The target is a putative transcriptional regulator from Roseobacteraceae.

Here is its sequence: MMDVKVTLEQFLQLAHRRCQRSWAELSAGLRLSHNEFEYLRAIRDQEDKTTDKDNHGQHLQDVVNDLGVRKSSASAMVLKLEDRGLVARFPCRYDARAQHIILTEAGQALLASGERVYEAVARELASELPGSIARAFDQK

And here is our starting minibinder: MTEEEREEIRRRHREGLRELRRLHREYDREGRLDEYQELTYGLIDGGFALRRAARTAAERAYARMLLLLYSAASKLIARARARA

The predicted pose of the binder on its target:
Amino acid sequence: MMDVKVTLEQFLQLAHRRCQRSWAELSAGLRLSHNEFEYLRAIRDQEDKTTDKDNHGQHLQDVVNDLGVRKSSASAMVLKLEDRGLVARFPCRYDARAQHIILTEAGQALLASGERVYEAVARELASELPGSIARAFDQK
Amino acid sequence: MTEEEREEIRRRHREGLRELRRLHREYDREGRLDEYQELTYGLIDGGFALRRAARTAAERAYARMLLLLYSAASKLIARARARA
């Protein structure tokens, strides 16, 4: 048997399938879909990397751009997350059409739980890759 | 950022928050809603400044709590304007 060749497409299929299955199993009881997790993470990432020194907090549009989603989908999801008490919005002083968005403390806690799930998903994926491939991933 | 700059940010924010509490009791009155709104929007900027100035998890949590307060105030303002 030759050294196992994993095409990029085969790796993509494996990662996608494992993320779906493992997230569903490992997030049981968390009340957090993978899509909701991605929004919470994107909001936190924008909080961490925005140029707050410019007197502007991050906006919903920054999250939309980061995720590459439709604005209507993002608006619907953000309303849902706000209704759950996970995010908060407020008007932008400098553009009446824009809104700032941050995580609440509940949103931060749920994100942290989701991140632990995501790490577990990654470990399951790594256990299914050839060792030479698994070791190639950055451990930082 | 120097510790002096951080303390000035904190001082200005405390002063603004004290005034916001005073206006909160009166925000429905004619002429007071504009004042309350202007102060609330300025305090949102102040809350982000506090977040930038934070060095500890506790300071970041405090700034977040204040921003959440200002989110609630902005909703009260929107509700009051819709009634007018």
């Amino acid at each position: 048997m030759m050294d196992v060749k994993v095409t990029l497409e085969q790796f993509l299929q494996l990662a996608h399938r494992r993320c779906q299955r493992s997230w569903a199993e490992l997030s049981a009881g968390l009340r957090l879909s993978h899509n909701e997790f991605e929004y919470l993470r994107a909001i936190r990432d924008q909080e961490d990397k925005t140029t707050d020194k410019d007197n502007h907090g991050q906006h919903l549009q920054d999250v939309v751009n980061d995720l590459g989603v439709r604005k209507s989908s993002a608006s619907a999801m953000v309303l849902k997350l706000e209704d759950r008490g996970l995010v908060a919005r407020f008007p932008c002083r400098y553009d009446a059409r824009a809104q700032h968005i941050i995580l609440t403390e509940a949103g931060q806690a749920l994100l942290a739980s989701g991140e632990r799930v995501y790490e577990a998903v990654a470990r399951e994926l790594a256990s299914e890759l050839p060792g030479s491939i698994a070791r190639a991933f950055d451990q930082k | 950022m120097t510790e002096e700059e951080r303390e000035e940010i904190r001082r200005r924010h405390r002063e603004g928050l004290r005034e916001l509490r005073r206006l909160h009791r009166e925000y429905d009155r004619e002429g007071r809603l504009d004042e309350y709104q202007e102060l609330t929007y300025g305090l949102i900027d102040g809350g982000f400044a506090l977040r930038r100035a934070a060095r500890t998890a506790a300071e970041r949590a405090y700034a977040r709590m204040l921003l959440l307060l200002y989110s609630a105030a902005s909703k009260l303002i929107a509700r009051a304007r819709a009634r007018a």

Nothing here comes from a measurement; every structure and every effect is predicted.

Our first mutant is I44S, in the binder's second helix, where the isoleucine rests against the target's F90. With serine in place, the binder is predicted to outperform the starting design. S44 only grazes target R93, but elsewhere binder R10 gains a salt bridge to target E105, and binder Y70 settles against F90. Binder Y41 and F48 lose touch with target P91 and G57, respectively. The benefit may come from this resettling more than from the serine itself. We keep I44S, and this becomes the baseline, which we replace only when a mutant beats it.

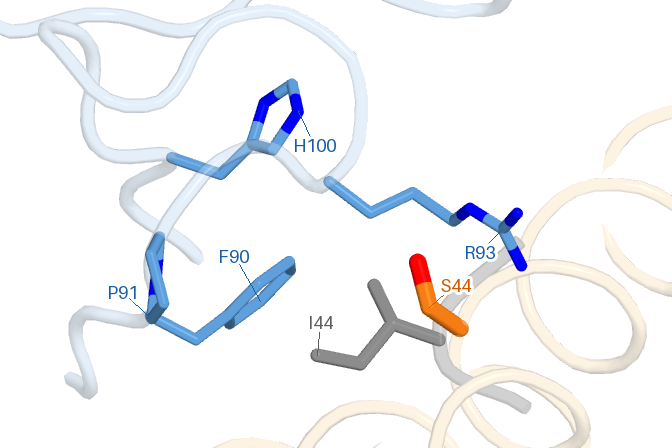
Here is I44S, with the old side chain in gray, the new one in orange, and target F90, P91, R93 and H100 in blue. Throughout, dashed lines are the polar contacts of just the one model drawn; the text follows the consensus of the predictions, so the two can differ.

Next we combine F48Y, R52K and L68I. Binder F48 lies against target N55, F90 and H100, R52 brushes N55, and L68 covers target I102 and T104. If we make these changes, we expect much weaker binding. Y48 hydrogen-bonds to target Q58 and H100, and I68 keeps the leucine's partners, but K52 finds no lasting partner and the R10 bridge to target E105 disappears. New hydrogen bonds, then, need not make a better design.

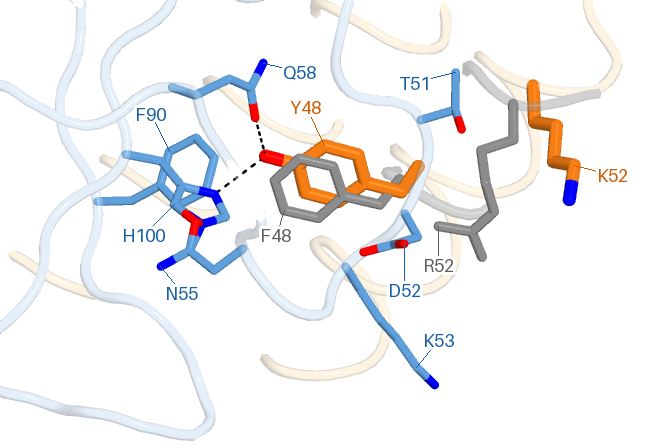
F48Y and R52K appear beside target D52, N55, Q58, F90 and H100.

Now take D45E, S71T and K75R. Binder D45 pairs with target R93 and hydrogen-bonds to Y94. In the third helix, S71 bonds to the backbone of target R89 and touches F90, while K75 pairs with target E82. Evaluated for binding, the trio is predicted to be strongly unfavorable. The binder can no longer be placed reliably. Each change preserves chemical character, so side-chain length and shape probably matter at one or more of these positions.

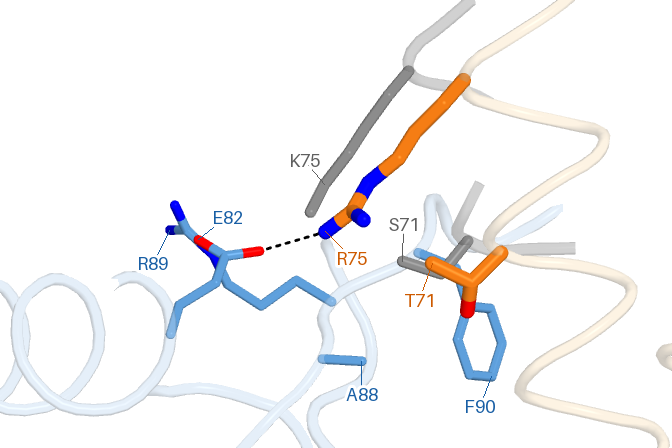
We see S71T and K75R with target E82, A88, R89 and F90.

A73V alters a third-helix alanine that has no lasting contact with the target. With valine in place, the binder falls far below the baseline in the prediction. Valine makes no lasting contact either, so the interface offers no explanation. Perhaps its branched side chain suits the helix less well.

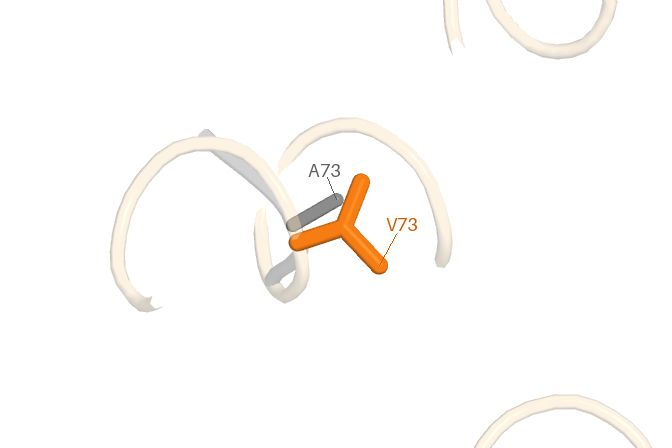
This is A73V, with no target residue near enough to draw.

H24F and L50A sit in the first and second helices, and neither original residue engages the target. If the binder carries both, it is expected to bind far less strongly. No dependable arrangement of the complex emerges. The binder's own packing may be disturbed, though that is only an inference.

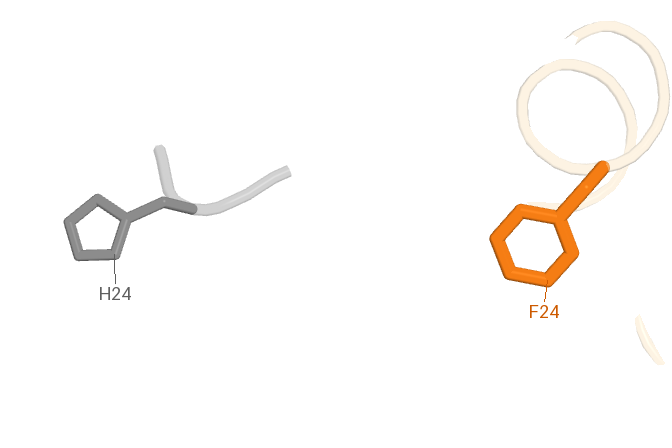
H24F is shown with the mutant laid onto the baseline's pose.

E38R, L76A and A82R also replace binder residues with no regular target partner, one in the second helix and two in the third. The computed verdict on binding is unfavorable. The new residues stay out of the interface too, leaving the decline unexplained by contacts.

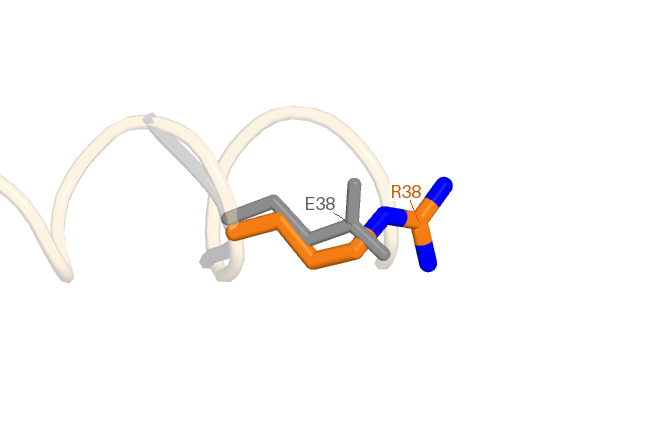
This view shows E38R, with no target residue close by.

Now consider R64E with Y70I, both in the third helix. Binder R64 forms a salt bridge with target E47, bonds to the backbone of L103 and touches Q108, while binder Y70 leans on target F90. With this pair in place, the binder is predicted to underperform the baseline badly. It sits differently on the target, and neither new residue holds a contact. Putting a negative charge near E47 is a plausible cause, but losing the tyrosine could also contribute.

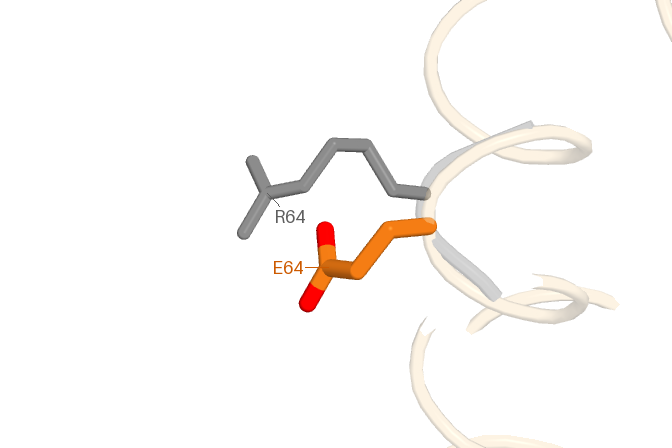
R64E appears with the old binder laid onto the new pose.

L67V and L68W change neighboring third-helix leucines, the first touching target F90 and the second target I102 and T104. If we change both, modelled binding is much weaker. The binder's position becomes uncertain, so we can't read new contacts. Shrinking one side chain while enlarging the next may spoil the fit to this hydrophobic surface.

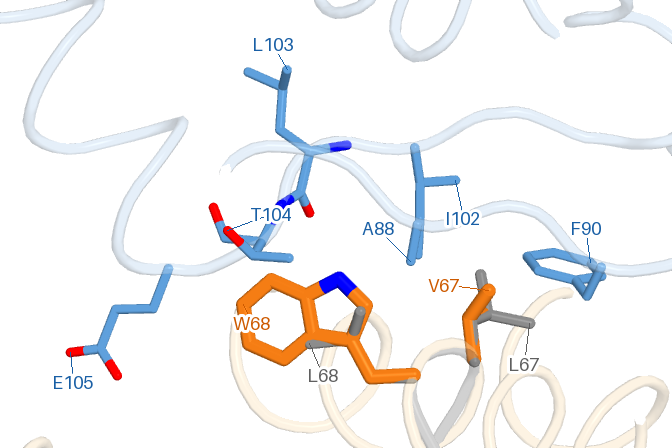
L67V and L68W are overlaid on the baseline's pose, near target F90, I102 and T104.

What about R52Y alone? This second-helix arginine just brushes target N55. We evaluate its replacement, and the predicted effect on binding is strongly unfavorable. There is no trustworthy placement for the mutant. So light a contact hardly explains that, although a flexible, positive side chain may suit the loop around target D52 better than a ring does.

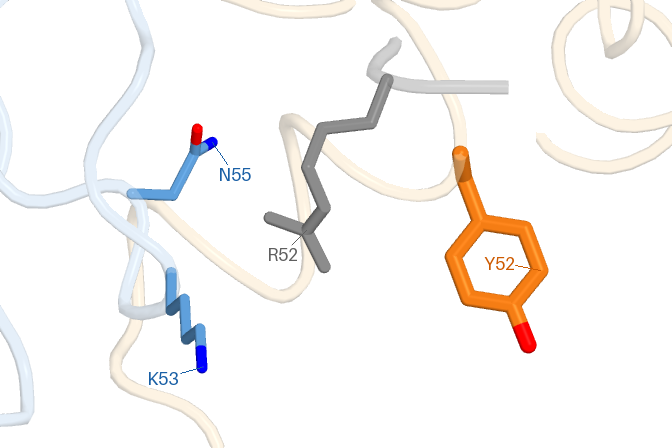
R52Y is overlaid on the baseline's pose, beside target K53 and N55.

Next come S44L and A53R, in the second helix. S44 grazes target R93, and A53 has no regular partner. With both in place, the binder is predicted to outperform the baseline. L44 nestles against target F90 and R93, while R53 stays out of contact. The added packing could help, but we can't separate it from an indirect effect of the arginine. Both changes enter the baseline.

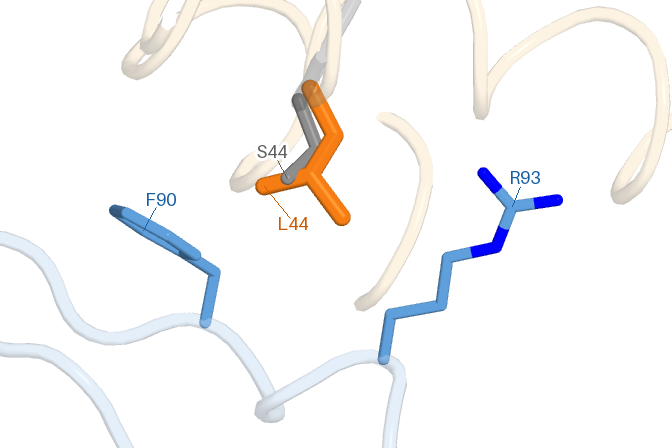
Here S44L is shown with target F90 and R93.

On that background we try L44S, R51F and S74T. Binder L44 has the contacts we just saw, R51 in the same helix skims target E47 and I102, and S74 in the third helix touches target P91. If we make all three changes, we expect stronger binding. F51 lies against E47, T74 keeps P91, and S44 only brushes target N55 and R93. Binder D45 also regains packing with R93 and a hydrogen bond to target Y94, and binder F48 reaches target T51. The second helix may be better seated overall, though no single change can claim the credit. This is our new baseline, with R53 retained.

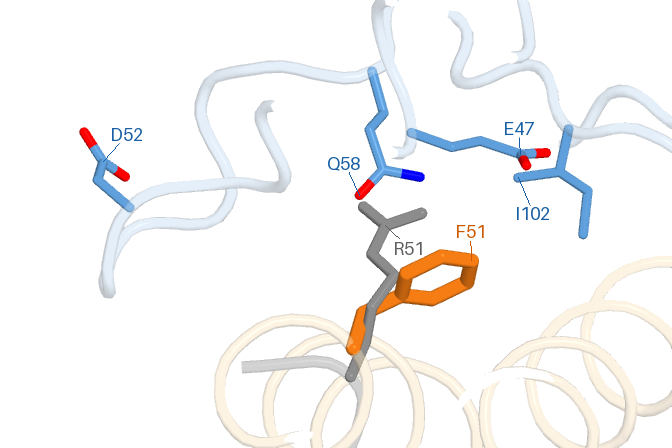
R51F appears among target E47, D52, Q58 and I102.

Y41Q and Y70D replace two binder tyrosines, which rest on target R93 and F90, respectively. With these changes, predicted binding falls well short of the baseline. The complex has no reliable geometry. Losing aromatic packing is a likely reason, and aspartate would be a poor companion for F90's ring.

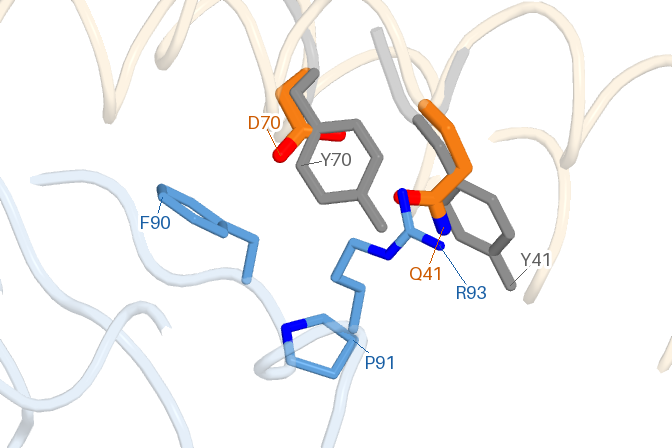
Y41Q and Y70D are laid onto the baseline's pose, with target F90, P91 and R93.

R64H changes, on its own, the arginine that bridges to target E47 and hydrogen-bonds to Q108 and the L103 backbone. If histidine takes over, the binder is expected to bind much less strongly. H64 hydrogen-bonds to E47 and the L103 backbone and touches target I102, but the salt bridge and the Q108 contacts are gone. Binder F48 and R52 also lose contacts with target T51. Arginine's charge and reach both seem useful here.

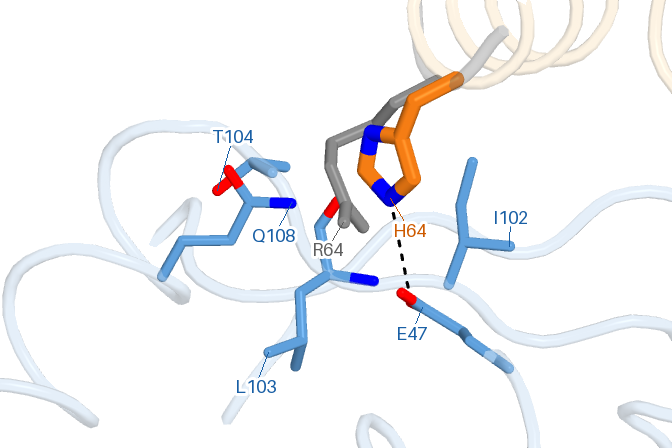
We see R64H with target E47, I102, L103 and Q108.

L68E puts a charge where the binder's leucine covers target I102 and T104. Assessed for binding, it gets an unfavorable prediction. E68 keeps T104 and bonds to the backbone of target E105, but leaves I102, and binder R10 loses its bridge to E105. Glutamate probably gives up hydrophobic packing while bringing like charges together.

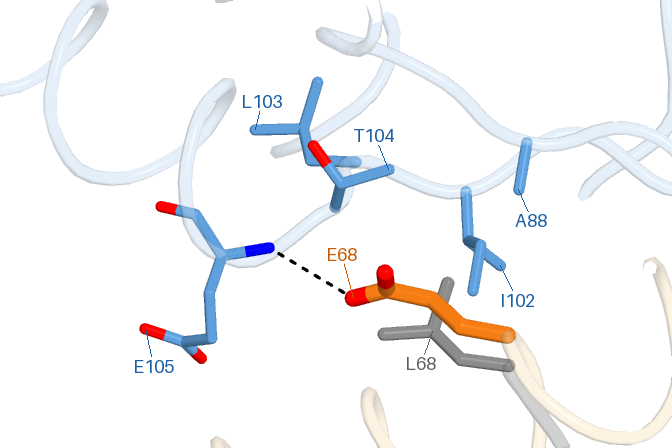
L68E is shown beside target I102, T104 and E105.

D45G removes the binder side chain that pairs with target R93 and hydrogen-bonds to Y94. With glycine there, the binder is predicted to trail the baseline by a wide margin. We get no convincing placement. Glycine can't supply those side-chain interactions, and it may loosen the helix as well.

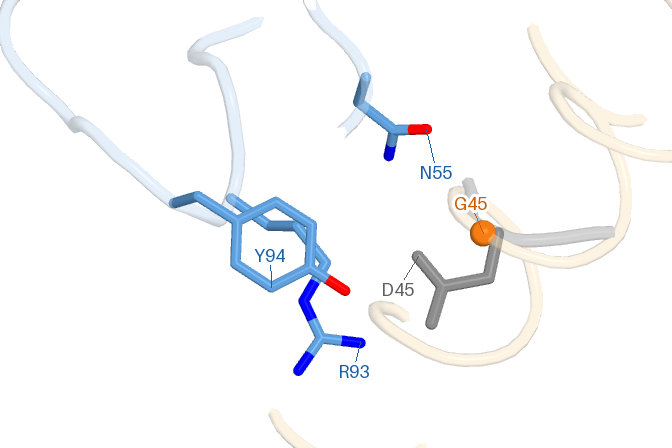
D45G is laid onto the baseline's pose, near target N55, R93 and Y94.

S71V replaces the serine that bonds to the backbone of target R89 and touches F90. If we make this swap, computed binding is far weaker. V71 contacts target A88 and F90, but the hydrogen bond is gone. Binder R64 loses its bond to target L103 and T74 leaves target P91, although binder R52 and R60 pick up target T50 and D48, respectively. The site seems to favor a small hydroxyl-bearing residue without branching, which would also fit the earlier mutant containing threonine.

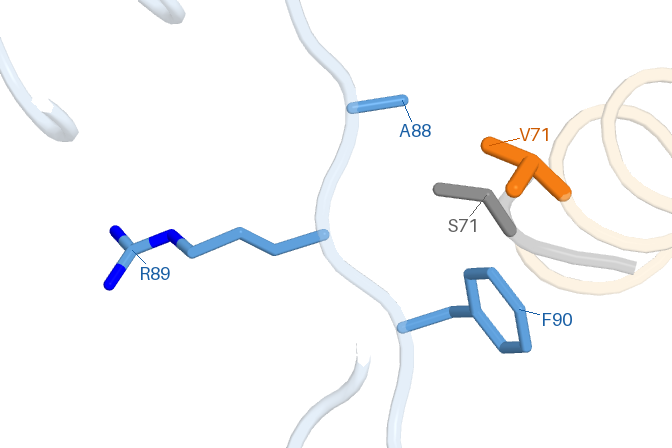
Here is S71V with target A88, R89 and F90.

Now we pair R10A with L67D. From the first helix, R10 bridges to target E105, while L67 lies across target F90 and I102. We evaluate the pair, and the call on predicted binding is strongly unfavorable. Where the binder sits becomes unclear. Removing a salt bridge and pushing a charge against hydrophobic residues could each be costly.

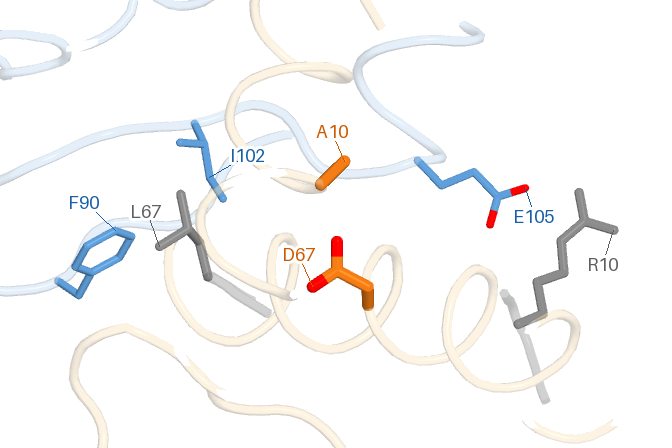
R10A and L67D are overlaid on the baseline's pose, with target F90, I102 and E105.

F48H changes the binder ring nestled among target T51, N55, Q58, F90 and H100. With histidine in place, the binder is predicted to underperform the baseline by a long way. H48 keeps N55, F90 and H100 but loses T51 and Q58. The smaller, more polar ring probably fills this space less well.

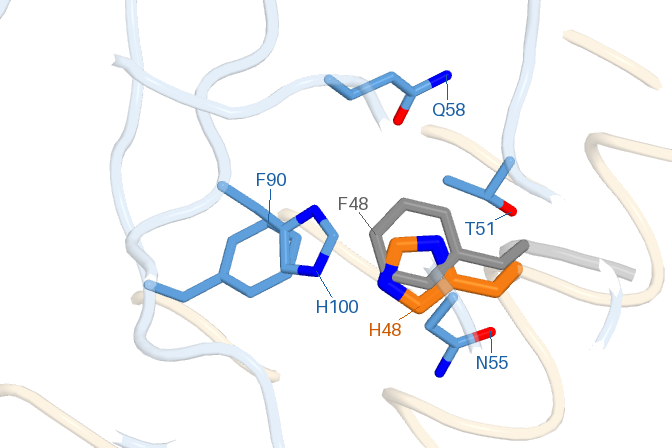
F48H appears among target T51, N55, Q58, F90 and H100.

Take R10D together with F51R. Binder R10 pairs with target E105, and F51 rests on target E47. If the binder takes both changes, we expect it to bind less strongly. D10 loses E105, as like charges would suggest. R51 keeps E47 and hydrogen-bonds to target Q58, yet binder F48 loses target T51 and Q58, and binder R52 loses its bond to T51. Either change could be responsible, and we keep neither.

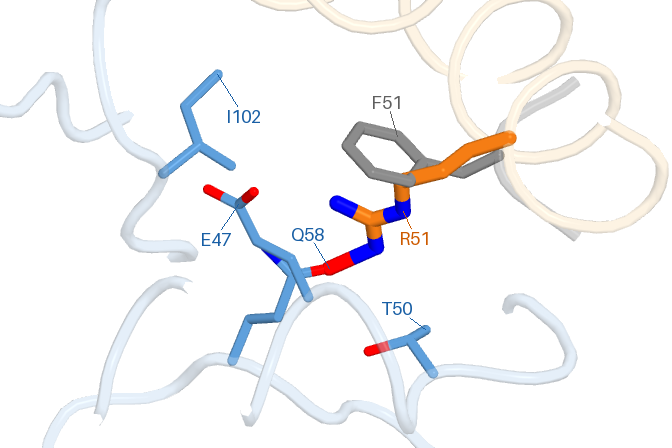
F51R is shown with target E47, T50, Q58 and I102.

So our best design carries I44S, R51F, A53R and S74T. It is predicted to be far better than the start, and its interface is modelled with confidence.

Here is its sequence: MTEEEREEIRRRHREGLRELRRLHREYDREGRLDEYQELTYGLSDGGFALFRRARTAAERAYARMLLLLYSAATKLIARARARA

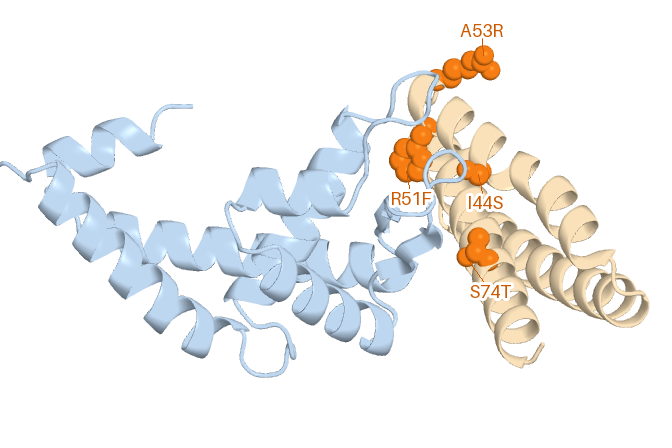
The whole final complex shows the target in pale blue, the binder in pale orange, and the side chains that differ from the start as orange spheres.

What does this target want from a binder? The predictions favor hydrophobic cover for the strands carrying target F90 and I102: phenylalanine at binder position 48, leucines at 67 and 68, and tyrosine at 70. Around that patch they favor aspartate at 45 for target R93 and Y94, arginine at 64 for target E47, L103 and Q108, serine at 71 for the backbone of target R89, and arginine at 52 for the loop at target T51 and D52.

The predictions also support binder R10 and K75 opposite target E105 and E82, and binder Y41, F51 and T74 against target R93, E47 and P91, respectively. These, like 67 and 70, are varied only in combinations, so their individual worth is less certain. Position 44 is more forgiving, with serine and leucine each appearing in improved designs.

What the predictions disfavor is negative charge on the hydrophobic patch or facing the target's glutamates, histidine at 48 or 64, and branching at 71. They also counsel care with seemingly mild changes away from the interface, since even valine for alanine at 73 carries a large predicted cost.